# Reading a nanobody interface on a CdiI immunity protein

The surface this nanobody covers combines helices rich in aromatic side chains with loops carrying glycine, proline and aspartate. It belongs to a CdiI immunity protein domain-containing protein from Chloroflexota, and the sequence may represent a single domain.

Target: MSDERLRKQIADFFVRTGHAHHQAFLETDGADPDWPLWYADYMREELAKLLNAEFTRSELTYLLVRLDKERAFNAPGSYWPDYYAKQLLNWYL

Starting nanobody: EVQLQASGGGLVQAGGSLRLSCAASGRTISHYNMAWFRQAPGKEREFVTAINGNGSETSYTDSVKGRFTISRDNAKNTVYLEMNSLKPEDTAVYYCATRYAYPPGLSYSPRDYDYWGQGTQVTVSS

The two are predicted to dock like this:
């Protein structure tokens, strides 16, 4: 699978995850400061397969926190699913 | 559930200015990223600008940078688009949209957005 096709597949997974997350939190006041934990739990198994990697829920939570901070610092205004997918590919090839 | 009402469009000559408003109801928008998209006849809906929940991050498509400014007033549950130096190419229906702000990163893809306004027509004559 080409890196570009894989990047799009991972980015699409982030988009689907975002919609699932929103649905799960519709009945709250709208805040979820723990979203990296929720995303990690939702994505871990499939994302590890896509990246041919092994990580725990806690490790993926850390990676998502890192991705968010790095995007905000290095690439403000960028399309977040593309940024996350590209960086994960860079880290895991 | 969030309902969005876009307004402020109209007919303006090239070089003119308009201010669009997007009033939200149903939920406070403080935990939502907000965006403006536009669609000209026969074209796909395209990204114009977005702003995150607390207003600390904005993004603009290249063709509007320096001319358009997005802002939000969470106390009024409203988002604004100030459009200056308007060009005939800016003619379109302008839509506001919301996306749940987790992660807080901005999006320029329409499929990421959960709720959409009905749109307001902007027409720029040459």
């Amino acid at each position: 699978m080409s890196d570009e096709r894989l990047r799009k597949q991972i980015a699409d997974f982030f988009v689907r995850t975002g919609h699932a997350h929103h649905q799960a939190f519709l009945e709250t006041d709208g805040a979820d400061p723990d979203w990296p934990l929720w995303y990690a739990d939702y994505m871990r198994e499939e994302l590890a397969k896509l990246l041919n990697a092994e990580f725990t829920r806690s490790e993926l939570t850390y990676l998502l926190v890192r991705l968010d901070k790095e995007r905000a610092f290095n690439a403000p205004g960028s399309y977040w699913p593309d940024y996350y997918a590209k960086q994960l590919l860079n880290w895991y090839l | 559930e969030v309902q969005l009402q876009a307004s402020g469009g109209g007919l303006v000559q090239a070089g003119g200015s308009l201010r669009l408003s997007c009033a939200a109801s149903g939920r406070t928008i403080s935990h939502y990223n907000m965006a403006w998209f536009r669609q000209a006849p026969g074209k796909e809906r395209e990204f114009v600008t977005a702003i995150n929940g607390n207003g600390s991050e904005t993004s603009y498509t290249d063709s509007v940078k320096g001319r358009f400014t997005i802002s939000r007033d969470n106390a009024k549950n409203t988002v604004y688009l100030e459009m200056n130096s308007l060009k005939p190419e800016d003619t379109a229906v302008y839509y506001c949209a919301t996306r749940y702000a987790y992660p807080p990163g901005l999006s320029y893809s329409p499929r990421d957005y959960d709720y959409w306004g009905q749109g307001t027509q902007v027409t720029v004559s040459s």

All structures and outcomes here are computed, and none is measured. Residues are numbered sequentially along each chain, without an antibody numbering scheme. Each trial alters the template, the best design so far, and is judged against it.

## Trial 1: D112T

What does threonine do at position 112 in CDR3?

Prediction: Binding is weaker. The binder's Asp112 touches the target's Val15 and hydrogen-bonds to its Tyr79, whereas the variant has no reliable pose. Losing the carboxylate may be the cause.

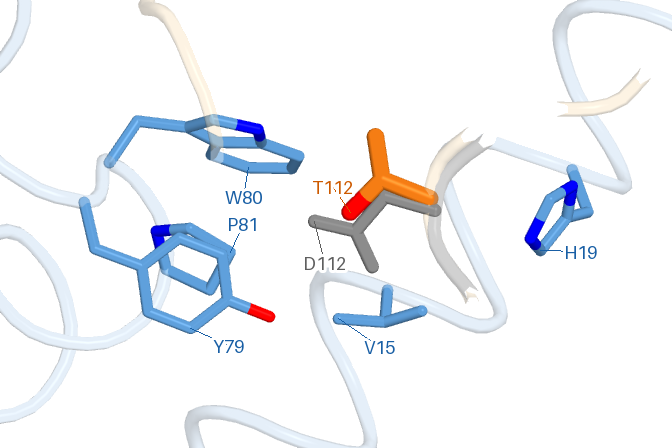
D112T is laid onto the template's pose near target Val15 and Tyr79, with the old side chain gray, the new one orange and target residues blue. Throughout, dashed lines are the polar contacts of just the one model drawn; the discussion ignores those that don't recur across predictions.

## Trial 2: H31T

How does H31T in CDR1 fare?

Prediction: Affinity is lower. Histidine lies against the target's loop residues Gly30 and Ala31, but the smaller threonine reaches only Ala31. The binder's Arg27 and Tyr32 gain contact with target Asp29, Arg27 through a salt bridge, apparently without compensating.

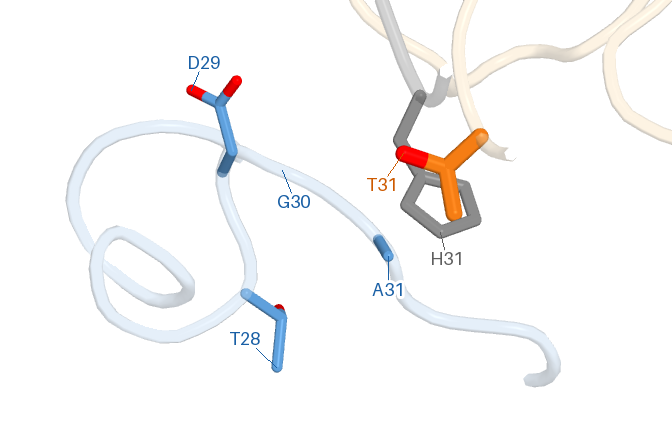
H31T is shown beside target Asp29, Gly30 and Ala31.

## Trial 3: Y100V

What follows from valine at position 100 in CDR3?

Prediction: The replacement is deleterious. Tyrosine rests on the target's His21, His22, Phe25 and Gly30 and hydrogen-bonds to the Gly30 backbone. Valine merely grazes His22, probably being too short to span this patch. The pose shifts, and the binder's His31 and Tyr102 lose target Ala31.

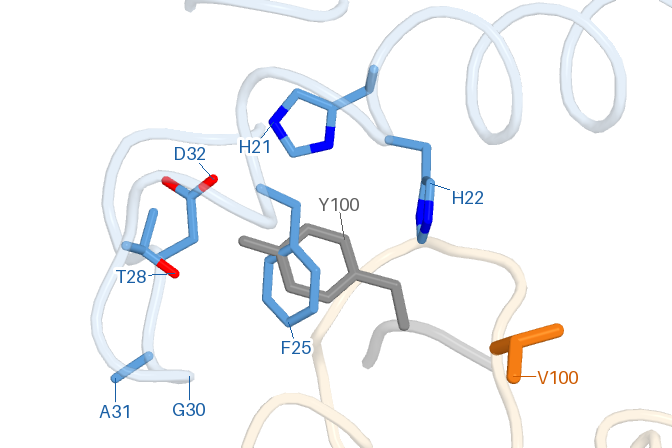
Y100V appears with target His21, His22, Phe25 and Gly30.

## Trial 4: H31N/Y100P/P103S

How do these CDR1 and CDR3 replacements fare together?

Prediction: Binding is far weaker, with no dependable pose. They remove the binder's His31 and Tyr100 from around target Gly30, and its Pro103 from among target Trp35, Tyr39, Trp80 and Tyr84. This trial cannot apportion the loss.

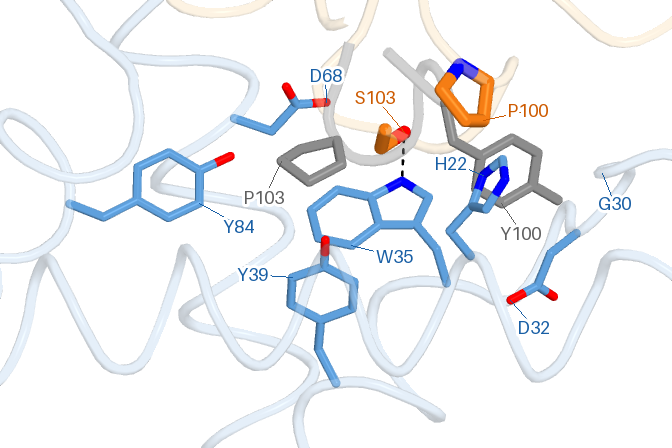
Y100P and P103S are drawn with target His22, Gly30, Trp35 and Tyr84.

## Trial 5: R111Y

What happens with tyrosine at position 111 in CDR3?

Prediction: Affinity is much lower. Arginine forms a salt bridge with the target's Asp12 and touches its Val15, while its backbone hydrogen-bonds to target His19. The variant cannot be placed reliably, plausibly because neutral tyrosine cannot supply the charge pairing.

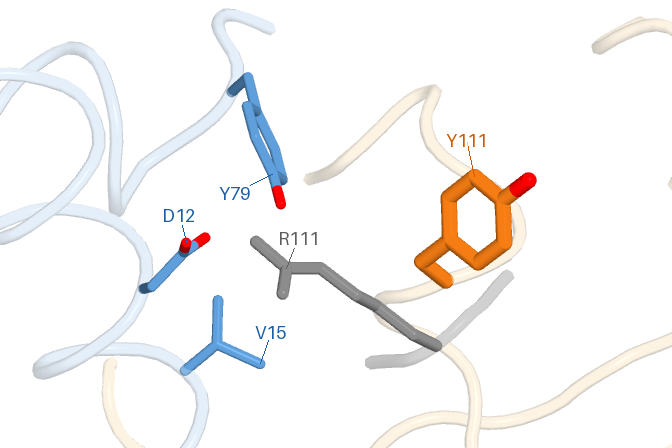
R111Y is shown near target Asp12, Val15 and Tyr79.

## Trial 6: R99I

What is the effect of R99I at the start of CDR3?

Prediction: It is strongly deleterious. Arginine lies against the target's Trp80, and isoleucine yields no trustworthy pose. That contact hardly explains so large a loss; arginine may also support the shape of CDR3.

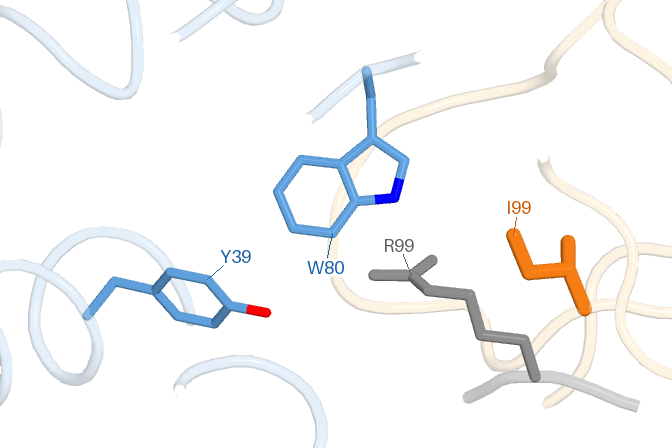
R99I appears near target Tyr39 and Trp80.

## Trial 7: L106S

How does serine compare with leucine at position 106 in CDR3?

Prediction: The replacement is neutral, and the template stays. Leucine's backbone hydrogen-bonds to that of target Trp80, while serine's bonds to target Arg71. Both use the main chain, which may explain why the side chain matters little.

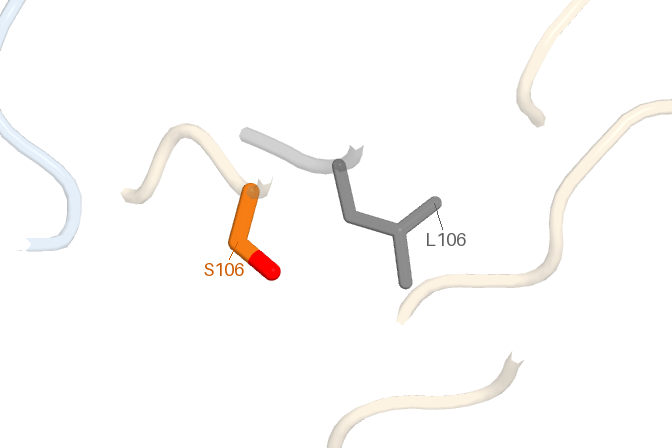
L106S is shown with the old binder laid onto the new pose and no target residue close enough to draw.

## Trial 8: D112N

What does asparagine do at position 112?

Prediction: Binding is weaker. No reliable pose remains to show the contacts aspartate makes with target Val15 and Tyr79. Asparagine has nearly the same shape, so this result and D112T together suggest that the negative charge matters.

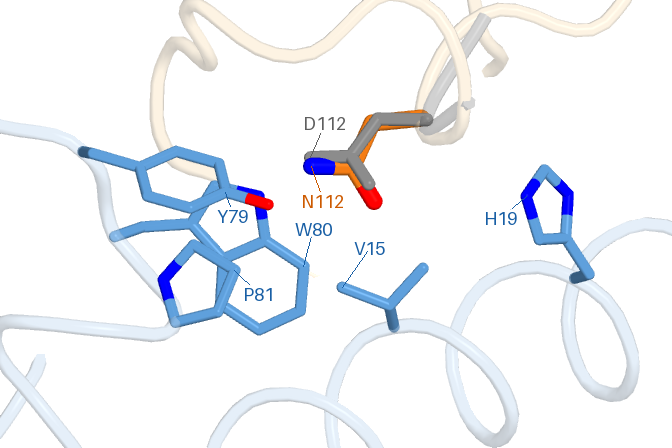
D112N is laid onto the template's pose near target Val15, Tyr79 and Trp80.

## Trial 9: P103W

How does tryptophan fare at position 103 in CDR3?

Prediction: Affinity is far lower, and the pose is uncertain. Proline nestles among the target's Trp35, Tyr39, Trp80 and Tyr84. Its compact ring suits aromatic faces and restrains the backbone, and tryptophan probably reproduces neither the fit nor the restraint.

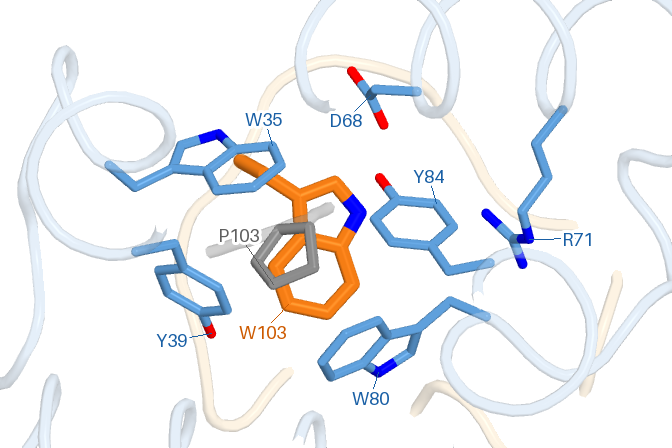
P103W is drawn with target Trp35, Tyr39, Trp80 and Tyr84.

## Trial 10: P103S

What about serine at the same position?

Prediction: This is strongly deleterious, again without a dependable pose in the target's aromatic pocket. Since small and large substitutes both lose, proline's ring itself seems important. P103S alone could account for the outcome of trial 4.

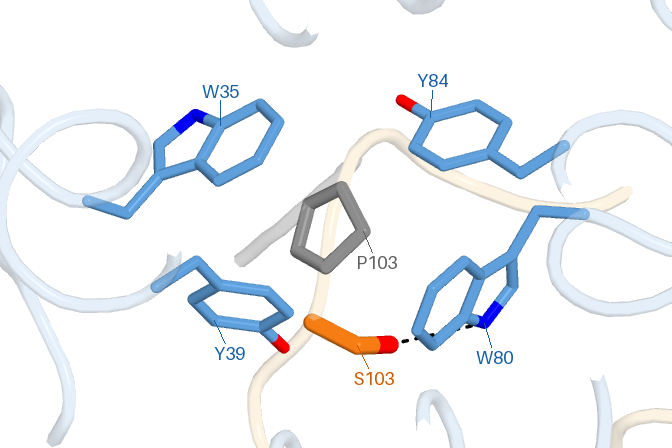
P103S appears among target Trp35, Tyr39, Trp80 and Tyr84.

## Trial 11: G53K/E57D/Y100W

What happens when CDR2 and CDR3 change together?

Prediction: Binding is stronger, and this variant becomes the template. Position 53 has no steady target contact before or after. The shorter Asp57 gives up glutamate's salt bridge with target Arg71 and contact with target Pro76, while the binder's Leu106 backbone gains a hydrogen bond to Arg71. Trp100 keeps the target's His21, His22 and Phe25 and hydrogen-bonds to His21, but loses Gly30. No single replacement can take the credit.

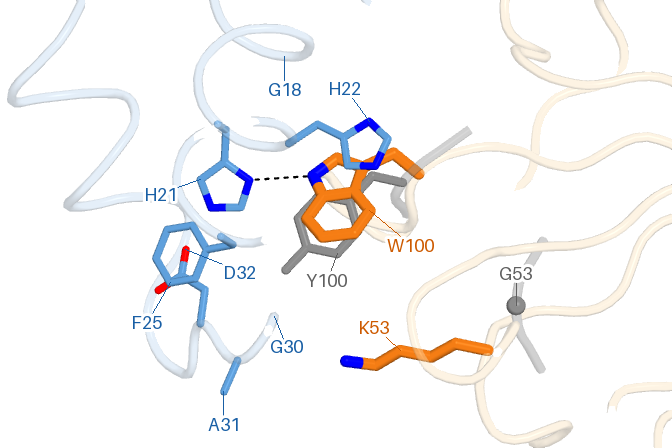
Y100W and G53K are shown, with target His21, His22 and Phe25.

## Trial 12: G105A

What does an added methyl group do at position 105 in CDR3?

Prediction: G105A is beneficial and joins the template. Glycine only brushes the target's Asp68 and Arg71. Alanine sits against Asp68 and Ala72 on that helix, and its backbone hydrogen-bonds to Asp68, although the binder's Leu106 loses its bond to Arg71. The methyl probably fills a small gap and steadies the loop.

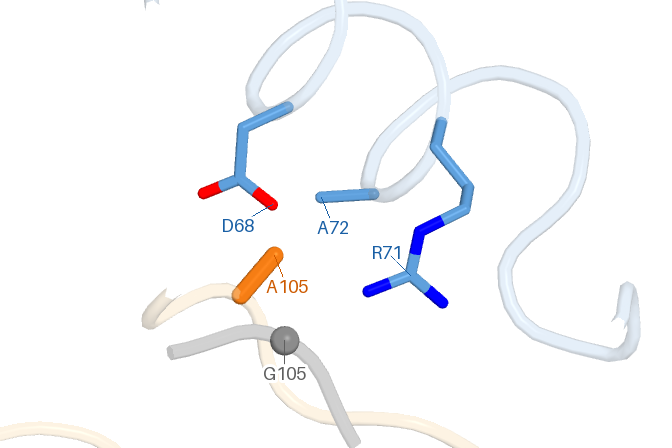
G105A is drawn beside target Asp68, Arg71 and Ala72.

## Trial 13: W100Y

How does returning position 100 to tyrosine compare?

Prediction: Affinity is higher, so the reversion is carried forward. Tyrosine gives up tryptophan's hydrogen bond to target His21 and contact with Phe25, but regains the bond to the Gly30 backbone. CDR1 also engages more, with Arg27 bonding to the backbone of target Leu26 and His31 touching target Asp29 and Ala31. The gain in trial 11 may therefore come from CDR2, though its contacts do not explain how.

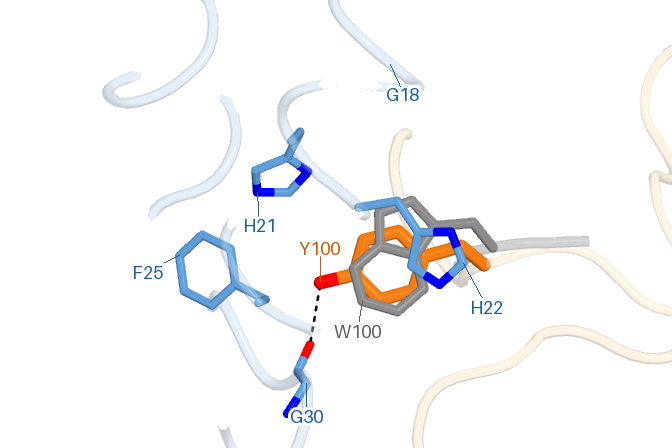
W100Y appears with target His21, His22, Phe25 and Gly30.

## Trial 14: P103R/S107I/D112Y

What do these CDR3 replacements do in combination?

Prediction: Binding is much weaker, and no reliable pose emerges. In this template Pro103 lies against target Trp35, Trp80 and Tyr84, and Ser107 scarcely meets the target. Asp112 now forms a salt bridge with target Arg71 and hydrogen-bonds to the Trp80 backbone. Losing either the proline or the carboxylate could contribute.

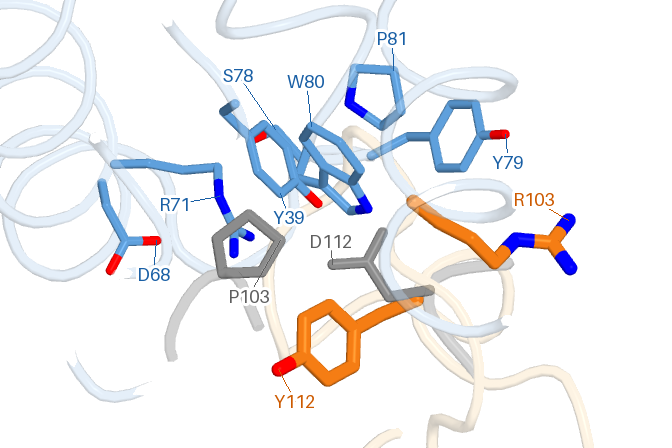
D112Y and P103R are laid onto the template's pose near target Arg71, Tyr79 and Trp80.

## Trial 15: R27K/R99Y/P103R

How does this set of CDR1 and CDR3 replacements fare?

Prediction: It is strongly deleterious, leaving the pose unresolved. The template's Arg27 hydrogen-bonds to the backbone of target Leu26, its Arg99 only skims target Trp80, and its Pro103 occupies the aromatic pocket. Earlier trials make positions 99 and 103 suspects, but the effects are not separated.

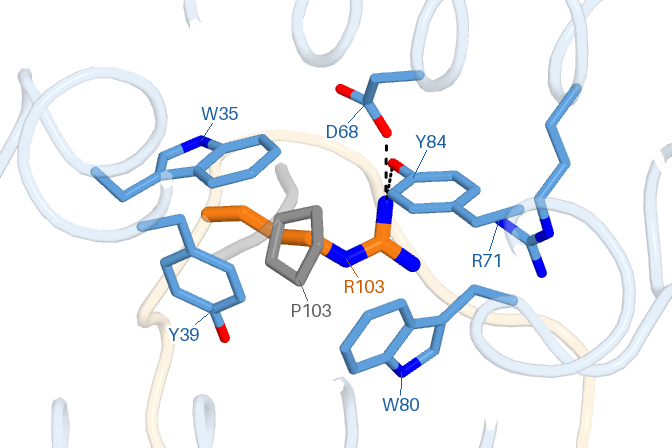
P103R is shown with target Trp35, Tyr39, Trp80 and Tyr84.

## Trial 16: Y102W

What does a larger ring do at position 102 in CDR3?

Prediction: Affinity is far lower. Tryptophan keeps tyrosine's contacts with the target's His21, Ala31, Asp32 and Trp35, including the hydrogen bond to the Asp32 backbone, and adds Gly30. The binder's Arg27 loses its bond to target Leu26, but the contacts do not account for so large a drop.

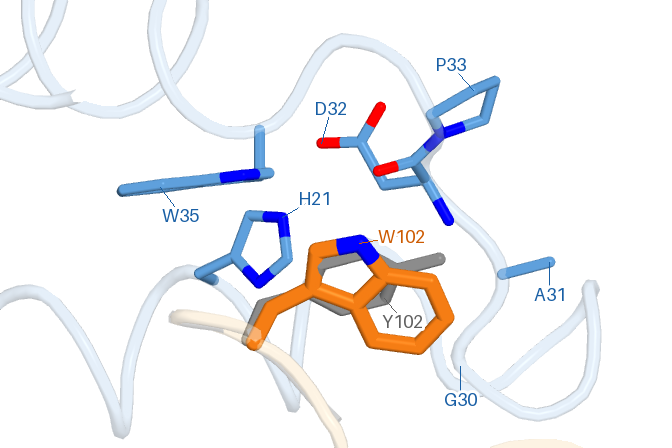
Y102W is drawn with target His21, Gly30, Asp32 and Trp35.

## What this target wants from a binder

The best design is the template from trial 13, which carries G53K/E57D/G105A. Its interface is modelled confidently, and its predicted binding is far stronger than that of the starting nanobody.

Final nanobody: EVQLQASGGGLVQAGGSLRLSCAASGRTISHYNMAWFRQAPGKEREFVTAINKNGSDTSYTDSVKGRFTISRDNAKNTVYLEMNSLKPEDTAVYYCATRYAYPPALSYSPRDYDYWGQGTQVTVSS

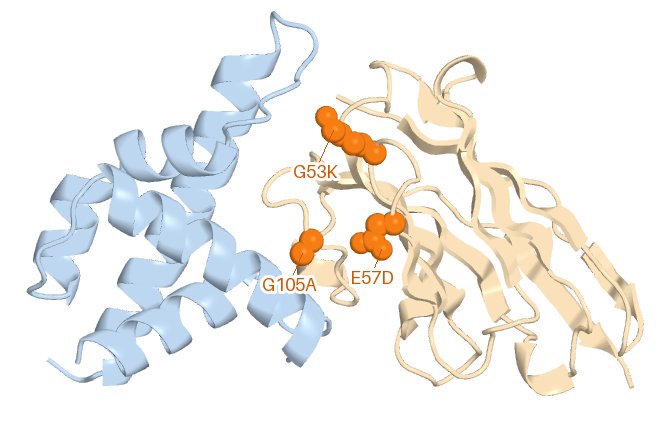
The final complex shows the target in pale blue, the binder in pale orange and the side chains that differ from the start as orange spheres.

The predictions favor an interface carried mainly by CDR3. The binder's Pro103 fits the target's aromatic pocket, with Pro104 alongside and a small Ala105 against target Asp68 and Ala72. Tyrosine is preferred at 100 and 102, where it combines ring packing with hydrogen bonds to the backbone of target Gly30 and Asp32. In CDR1, His31 covers the same target loop.

They also favor keeping the binder's Arg99, Arg111 and Asp112. The latter two pair with target Asp82 and Arg71 in the final model, though their partners differ from those at the start. Lys53 and Asp57 are supported only together, and position 106 tolerates serine in the starting design.

The predictions argue against replacing Pro103, removing the charge at 99, 111 or 112, shrinking residues 31 or 100, or swapping either tyrosine at 100 or 102 for tryptophan.